# Side-chain swaps in a minibinder against a Klebsiella pneumoniae response regulator

The starting design is a 68-residue minibinder that lays two helices against a response regulator from Klebsiella pneumoniae. All structures here are model-generated, and the effects on binding are predicted from them rather than measured.

Target sequence, possibly a single domain: MNSSNHNMSAVIIDDHPFARLALKTVLENQNIVVTGEAADDFHAIQLVDRLQPDIVIVDVMQIGSSGIDVVTKLRQNHYAGSIVMVSGKNQIFYRKCSVDAGANAFISKKESMDNFVAAI

Starting binder sequence: LLAAFRAQLRGLRRARREIKAMSRAHSAQQGLPPDEEVLDSIDAFVNMGEPMATRSYPRQVREAEANN

Computed backbone of the complex, before any changes:
């Protein structure tokens, strides 16, 4: 406890294994411990419930149900941690829907890294 | 300190190239064109992880780029 605390834990929800590998690499370079990965919403909800990570990162474009559905389900399941949505689309409507569903941040993949760092 | 920073940046750029090559090879094995959404995601995530020195852009410049 006293010698190894304060590394934030994260779960990545992303259907594309190569995109997921890239995100994991980036998070680990920021000293964030990736404790779990899921490629679909069903396994994601179970994994988050079990692991209770500090951060869940959801890549919106890849899930058969939208990533917004994942956020809604996480909050309905009382997950209290930070949810960061990441999308290749910077649409005002999509961003608003993500926040309304309970995401703490929505980050366009074409946006600055400052927004991502601030969200975590 | 500076050497470690530069090594981290080189590592991220290498990961970008290698992971994108893996994605292209996977698509080619399936007889498919490159998966542009995945390639864009790889670029975006690596760009988000760039070290602080490459984040010399002022906030206002980043906001202008985001509006493009």
């Amino acid at each position: 406890m006293n010698s190894s605390n304060h590394n934030m834990s994260a779960v990545i929800i992303d259907d594309h294994p190569f995109a997921r590998l890239a995100l994991k690499t980036v998070l680990e370079n920021q000293n964030i411990v990736v404790t779990g990965e899921a490629a679909d919403d069903f396994h994601a909800i179970q994994l988050v419930d079990r692991l209770q990570p500090d951060i869940v990162i959801v890549d919106v474009m890849q899930i058969g149900s939208s990533g917004i559905d994942v956020v809604t389900k996480l909050r309905q399941n009382h997950y209290a941690g930070s949810i960061v949505m990441v999308s290749g689309k910077n649409q005002i409507f999509y961003r608003k829907c993500s926040v309304d569903a309970g995401a703490n941040a929505f980050i366009s993949k074409k946006e600055s890294m400052d927004n991502f760092v601030a969200a975590i | 300190l500076l050497a470690a920073f530069r090594a981290q940046l080189r590592g991220l750029r290498r990961a970008r190239r290698e992971i994108k090559a893996m994605s292209r090879a996977h698509s080619a094995q399936q007889g498919l064109p490159p998966d542009e959404e995945v390639l864009d995601s790889i670029d975006a995530f690596v760009n988000m992880g760039e070290p602080m020195a490459t984040r010399s852009y002022p906030r206002q410049v980043r906001e202008a780029e985001a509006n493009n």

On the binder's first helix, I19, M22, S23 and H26 gather around target F18, while Q8 and L12 reach target N29 and V26, respectively. On the second helix, V38 meets target H16, S41 and A44 lie against target K109, and F45 and M48 rest on hydrophobic surface. Each design below is made from the best one so far, called the template.

## The second helix and the surface around target K109

The first design combines A44Q, M48Y and R55Y. In the template, A44 touches target K109, M48 touches target I107 and F116, and R55 has no stable partner. Where these swaps are made, predicted affinity slips. The variant cannot be placed reliably on the target, so no contact explains the loss, and no single swap can be blamed.

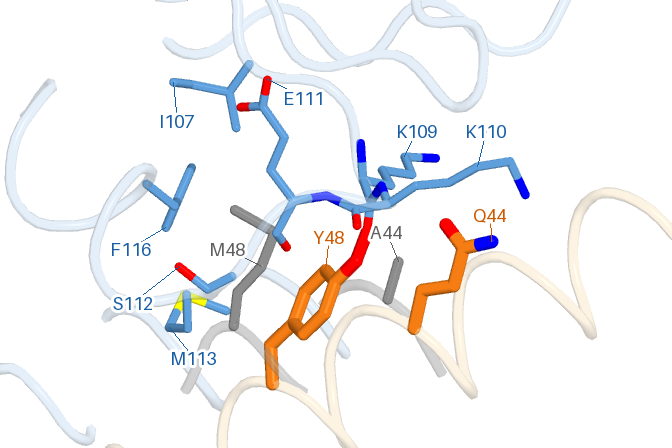
Binder swaps M48Y and A44Q, with old side chains gray and new ones orange, near target I107, K109 and F116 in blue. These views use one predicted model apiece and draw its polar contacts as dashes; the description keeps to bonds found in a majority of the models.

M48L alone changes the methionine lying against target I107 and F116. This variant is predicted to be affinity-lowering. Its binding geometry is uncertain, though branched leucine may fit this arrangement less readily than flexible methionine.

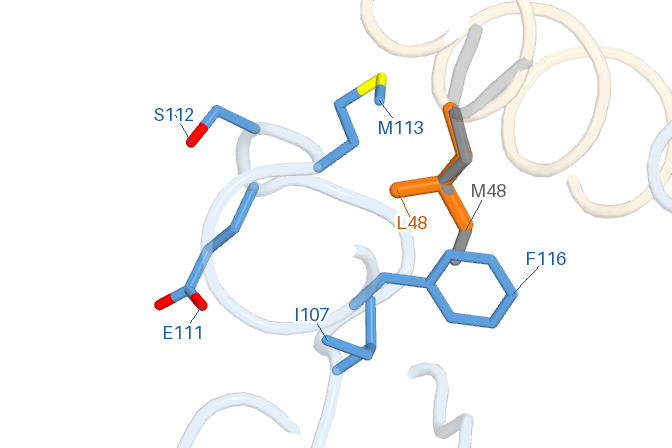
Binder swap M48L near target I107, M113 and F116.

F45Y adds a hydroxyl to the ring seated among target A19, A22, L23 and V86. With this swap, the design is expected to outperform the template, and it takes over that role. The binder shifts, and Y45 keeps those neighbors, hydrogen-bonds to target D59 and, along with M48, touches target K109. Tyrosine probably suits a hydrophobic pocket that also offers a carboxylate.

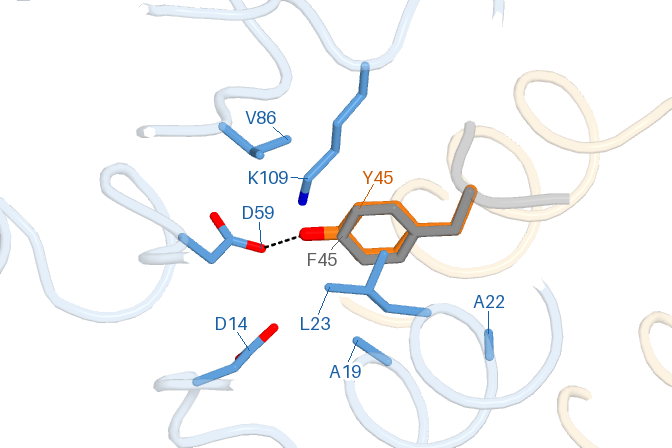
Binder swap F45Y among target A19, A22, L23, D59, V86 and K109.

M52F replaces a methionine that only grazes target S112 and D114. Swapping in phenylalanine leaves a weaker predicted binder. F52 lies against target M113 and D114, and binder Y45 gains a hydrogen bond to target D14. These added contacts do not explain the decline.

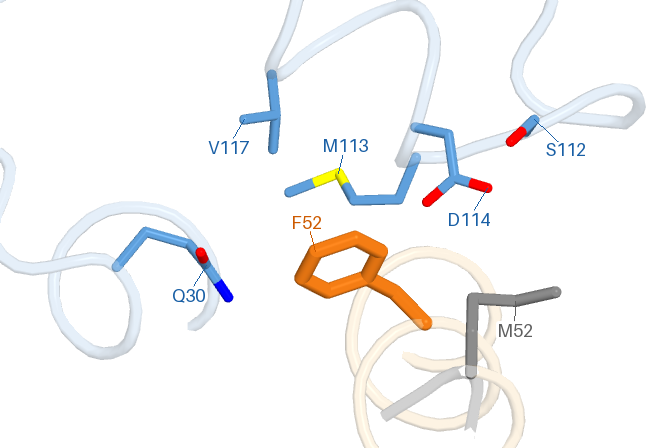
Binder swap M52F near target S112, M113 and D114.

M48H alters a residue that now contacts target K109, M113 and F116 and shares a backbone hydrogen bond with M113. The design underperforms the template by a wide margin in predicted binding. No dependable pose emerges, but a polar imidazole is plausibly a poor partner for this largely nonpolar patch.

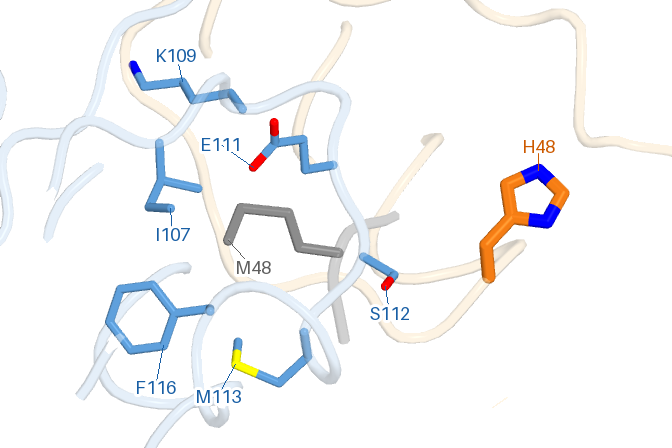
Binder swap M48H, laid onto the earlier design's pose, near target K109, M113 and F116.

N47R and M52H come together. N47 has no consistent contact, and M52 skims target S112 and D114. Relative to the template, the pair makes the modelled interaction stronger, and both swaps are kept. In a shifted pose, R47 hydrogen-bonds to the backbone of target K109 and touches M113, while H52 hydrogen-bonds to target N115. Binder Y45 gains a bond to target D14, and M48 loses its packing against target M113. The new polar contacts may account for the gain, though neither swap is isolated.

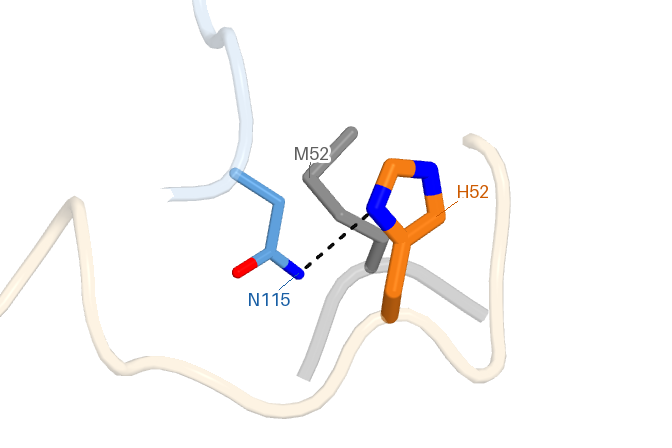
Binder swap M52H beside target N115, with the old binder laid onto the new pose.

## Around target H16 and F18

The next design carries I19V, S41N and Y57M. I19 rests on target F18, L21 and A22, S41 hydrogen-bonds to target Q62 and K109, and the loop residue Y57 has no regular partner. With these swaps, predicted affinity falls sharply. The pose is unresolved. Reduced hydrophobic packing or disrupted hydrogen bonds could be responsible, but the effects cannot be separated.

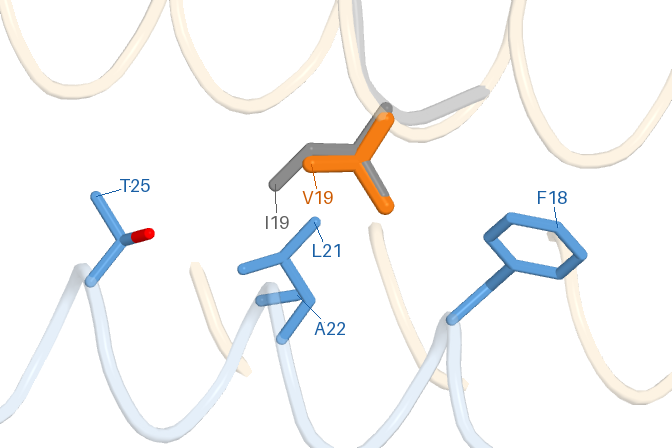
Binder swap I19V near target F18, L21, A22 and T25.

V38E changes a valine early in the second helix that touches target H16. The variant is computed to be affinity-enhancing and becomes the template. E38 lies along target H16, F18 and A19 and hydrogen-bonds to the F18 backbone. Binder D35 gains a bond to target H16, while L12 and H52 lose packing against target N29 and N115, respectively. The carboxylate probably caps the start of a target helix, where backbone NH groups lack partners.

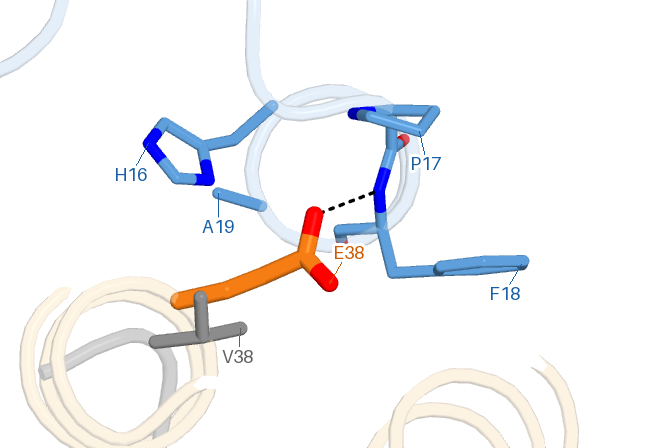
Binder swap V38E beside target H16, P17, F18 and A19.

## The target helices bearing A22, V26 and F116

M48L is now made in this template, where M48 contacts target K109, M113 and F116 and has its backbone bond to M113. With leucine in place, the template is expected to be matched as a binder, and it stays unchanged. L48 holds no persistent contact, so the contacts do not explain the tie. Given the earlier loss, the effect of this swap appears to depend on its surroundings.

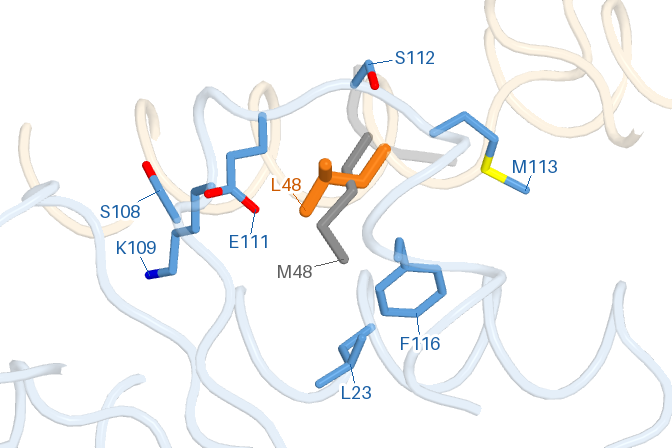
Binder swap M48L near target L23, K109, M113 and F116.

H52F and S56N alter two second-helix residues that have no stable contact at this stage. Swapping them in leaves an about equally good predicted binder, and neither is retained. F52 reaches target Q30 and V117, while N56 stays free. The added packing seems insufficient to matter here.

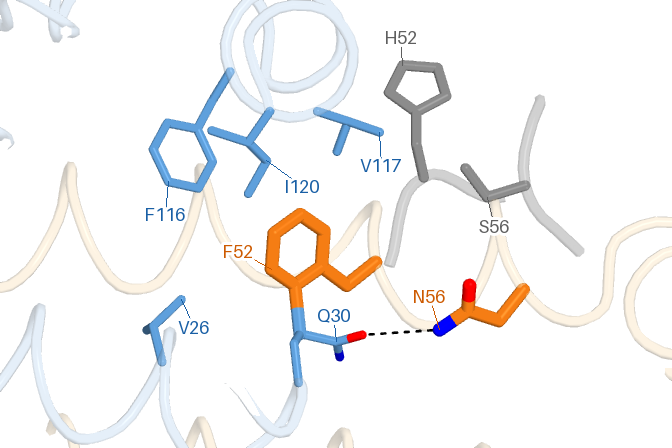
Binder swaps H52F and S56N near target V26, Q30 and V117, with the old binder laid onto the new pose.

I19T puts a smaller, more polar residue where the first helix meets target F18, L21 and A22. In predicted binding, the design stands level with the template, which is kept. T19 holds L21 and A22 but loses F18. Elsewhere, binder L12 and A15 gain contact with target V26 and T25, respectively, and E38 bonds to the backbone of target A19, perhaps offsetting the loss.

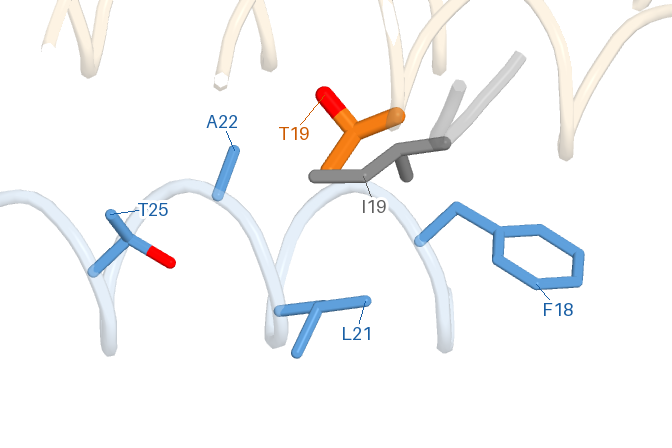
Binder swap I19T near target F18, L21, A22 and T25.

M48L, P51A and H52F are combined on the second helix. M48 sits against target K109, M113 and F116, whereas P51 and H52 lack lasting contacts. Relative to the template, the set makes the predicted interaction stronger, and all three swaps carry forward. L48 meets target V26, M113 and F116, A51 meets M113, and F52 meets V26, Q30 and V117.

Removing a proline may regularize the helix and let its neighbors form a continuous hydrophobic face, which would fit the lack of gain from L48 or F52 while P51 is present. P51A is not tested alone, however, so the credit belongs to the combination.

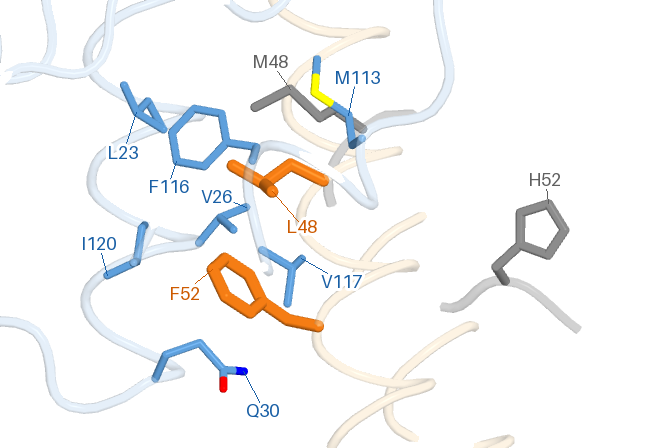
Binder swaps M48L and H52F near target V26, Q30, M113, F116 and V117.

S23W and A44F enlarge two small residues, which touch target F18 and K109, respectively. Where both are made, modelled affinity drops. W23 stays on F18, F44 reaches target K109, M113 and F116, and binder Y45 and R47 pick up F116 and M113, respectively. However, Y45 loses target A19 and V86, and I42 loses target A22. One or both bulky rings may lever the second helix out of its seat.

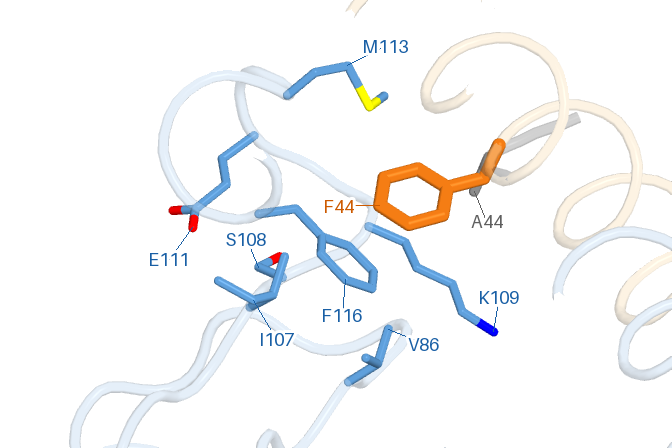
Binder swap A44F near target V86, K109, M113 and F116.

## The binder's loop and the flanks of the interface

A25D places a charge at a first-helix position with no sustained target contact. The variant is predicted to be affinity-preserving and is not adopted. D25 also finds no partner, probably because it faces solvent.

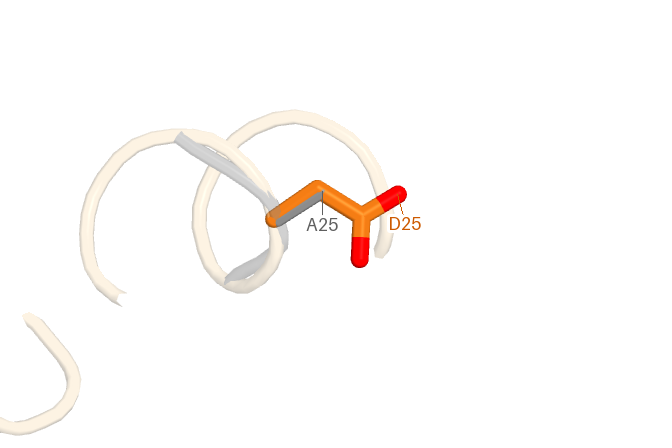
Binder swap A25D, with no target residue close enough to be drawn.

D35N removes the charge from the loop residue that hydrogen-bonds to target H16. With this swap, the design is expected to bind about as well as the template, which keeps D35. N35 only brushes H16, suggesting that the bond contributes little.

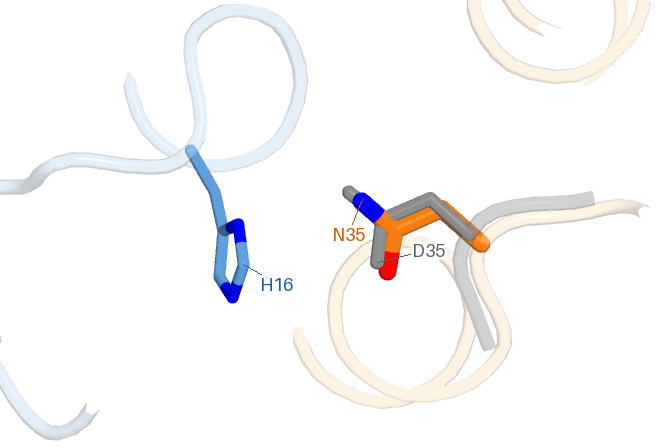
Binder swap D35N beside target H16.

S56N changes a second-helix serine in marginal contact with target Q30. Swapping in asparagine leaves predicted binding much the same, so serine stays. N56 hydrogen-bonds to Q30, but such a peripheral bond may do little more than replace one with water.

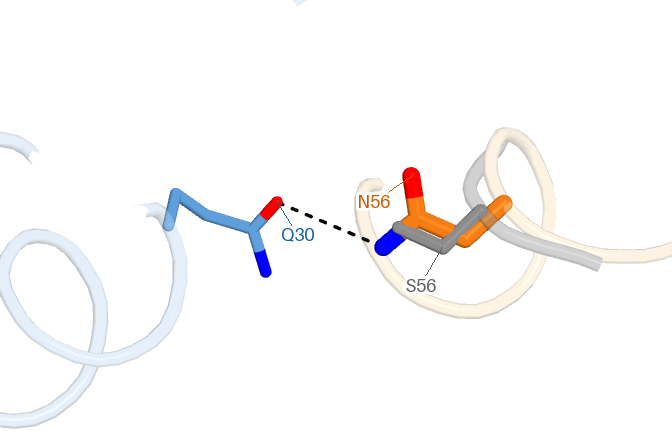
Binder swap S56N beside target Q30.

I19T is next paired with V46F. I19 contacts target F18, L21 and A22, while V46 on the second helix has no settled contact. The pair matches the template in computed binding and is set aside. T19 retains only F18, and F46 lies against target A22, T25 and V26. Lost and gained packing may balance, or both swaps may simply be neutral.

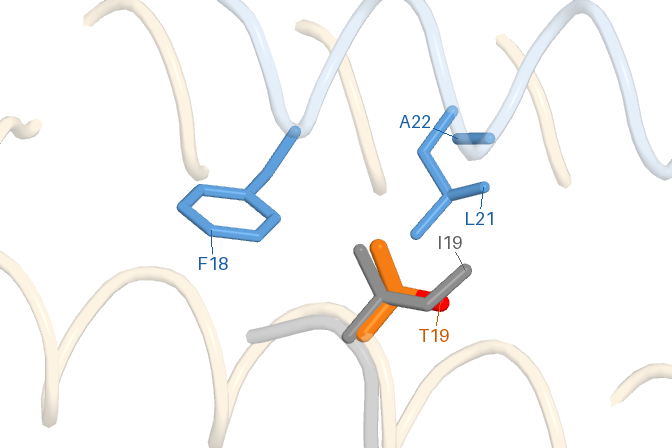
Binder swap I19T near target F18, L21 and A22.

D35Q puts a longer, neutral side chain in place of the aspartate bonded to target H16. Relative to the template, the modelled interaction is neither stronger nor weaker, and the swap is not kept. Q35 preserves the hydrogen bond. Together with D35N, this suggests that the position does not need a charge.

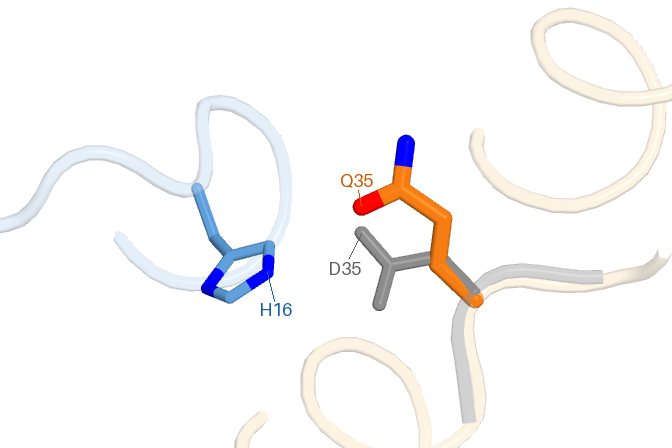
Binder swap D35Q beside target H16.

## The whole interface

The best design overall carries V38E, F45Y, N47R, M48L, P51A and M52F, the last by way of histidine. It is predicted to bind far better than the starting design, and its interface is modelled with confidence.

Final binder sequence: LLAAFRAQLRGLRRARREIKAMSRAHSAQQGLPPDEEELDSIDAYVRLGEAFATRSYPRQVREAEANN

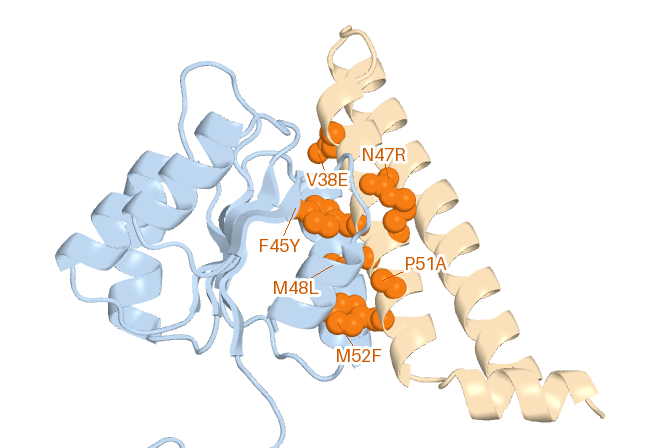
The final complex, with the target pale blue, the binder pale orange and side chains that differ from the start shown as orange spheres.

The predictions favor a second helix that combines hydrophobic packing with well-placed hydrogen bonds. The clearest evidence, from single swaps, supports tyrosine at binder position 45, reaching target D59 through a nonpolar pocket, and glutamate at 38, meeting the backbone of target F18. Arginine at 47, bonded to the backbone of target K109, is supported only as part of a pair. Leucine, alanine and phenylalanine at 48, 51 and 52 are favored as a group, covering target V26, M113, F116 and V117.

The favored design also keeps binder I19, M22, S23, H26 and I42 around target F18, although position 19 tolerates threonine, and leaves the small S41 and A44 beside target K109. The predictions disfavor histidine at 48, large aromatics at 23 and 44 together, and the combinations A44Q/M48Y/R55Y and I19V/S41N/Y57M. They show no benefit from L48 or F52 introduced separately with proline still at 51, and little response to the polar swaps at peripheral positions 25, 35 and 56.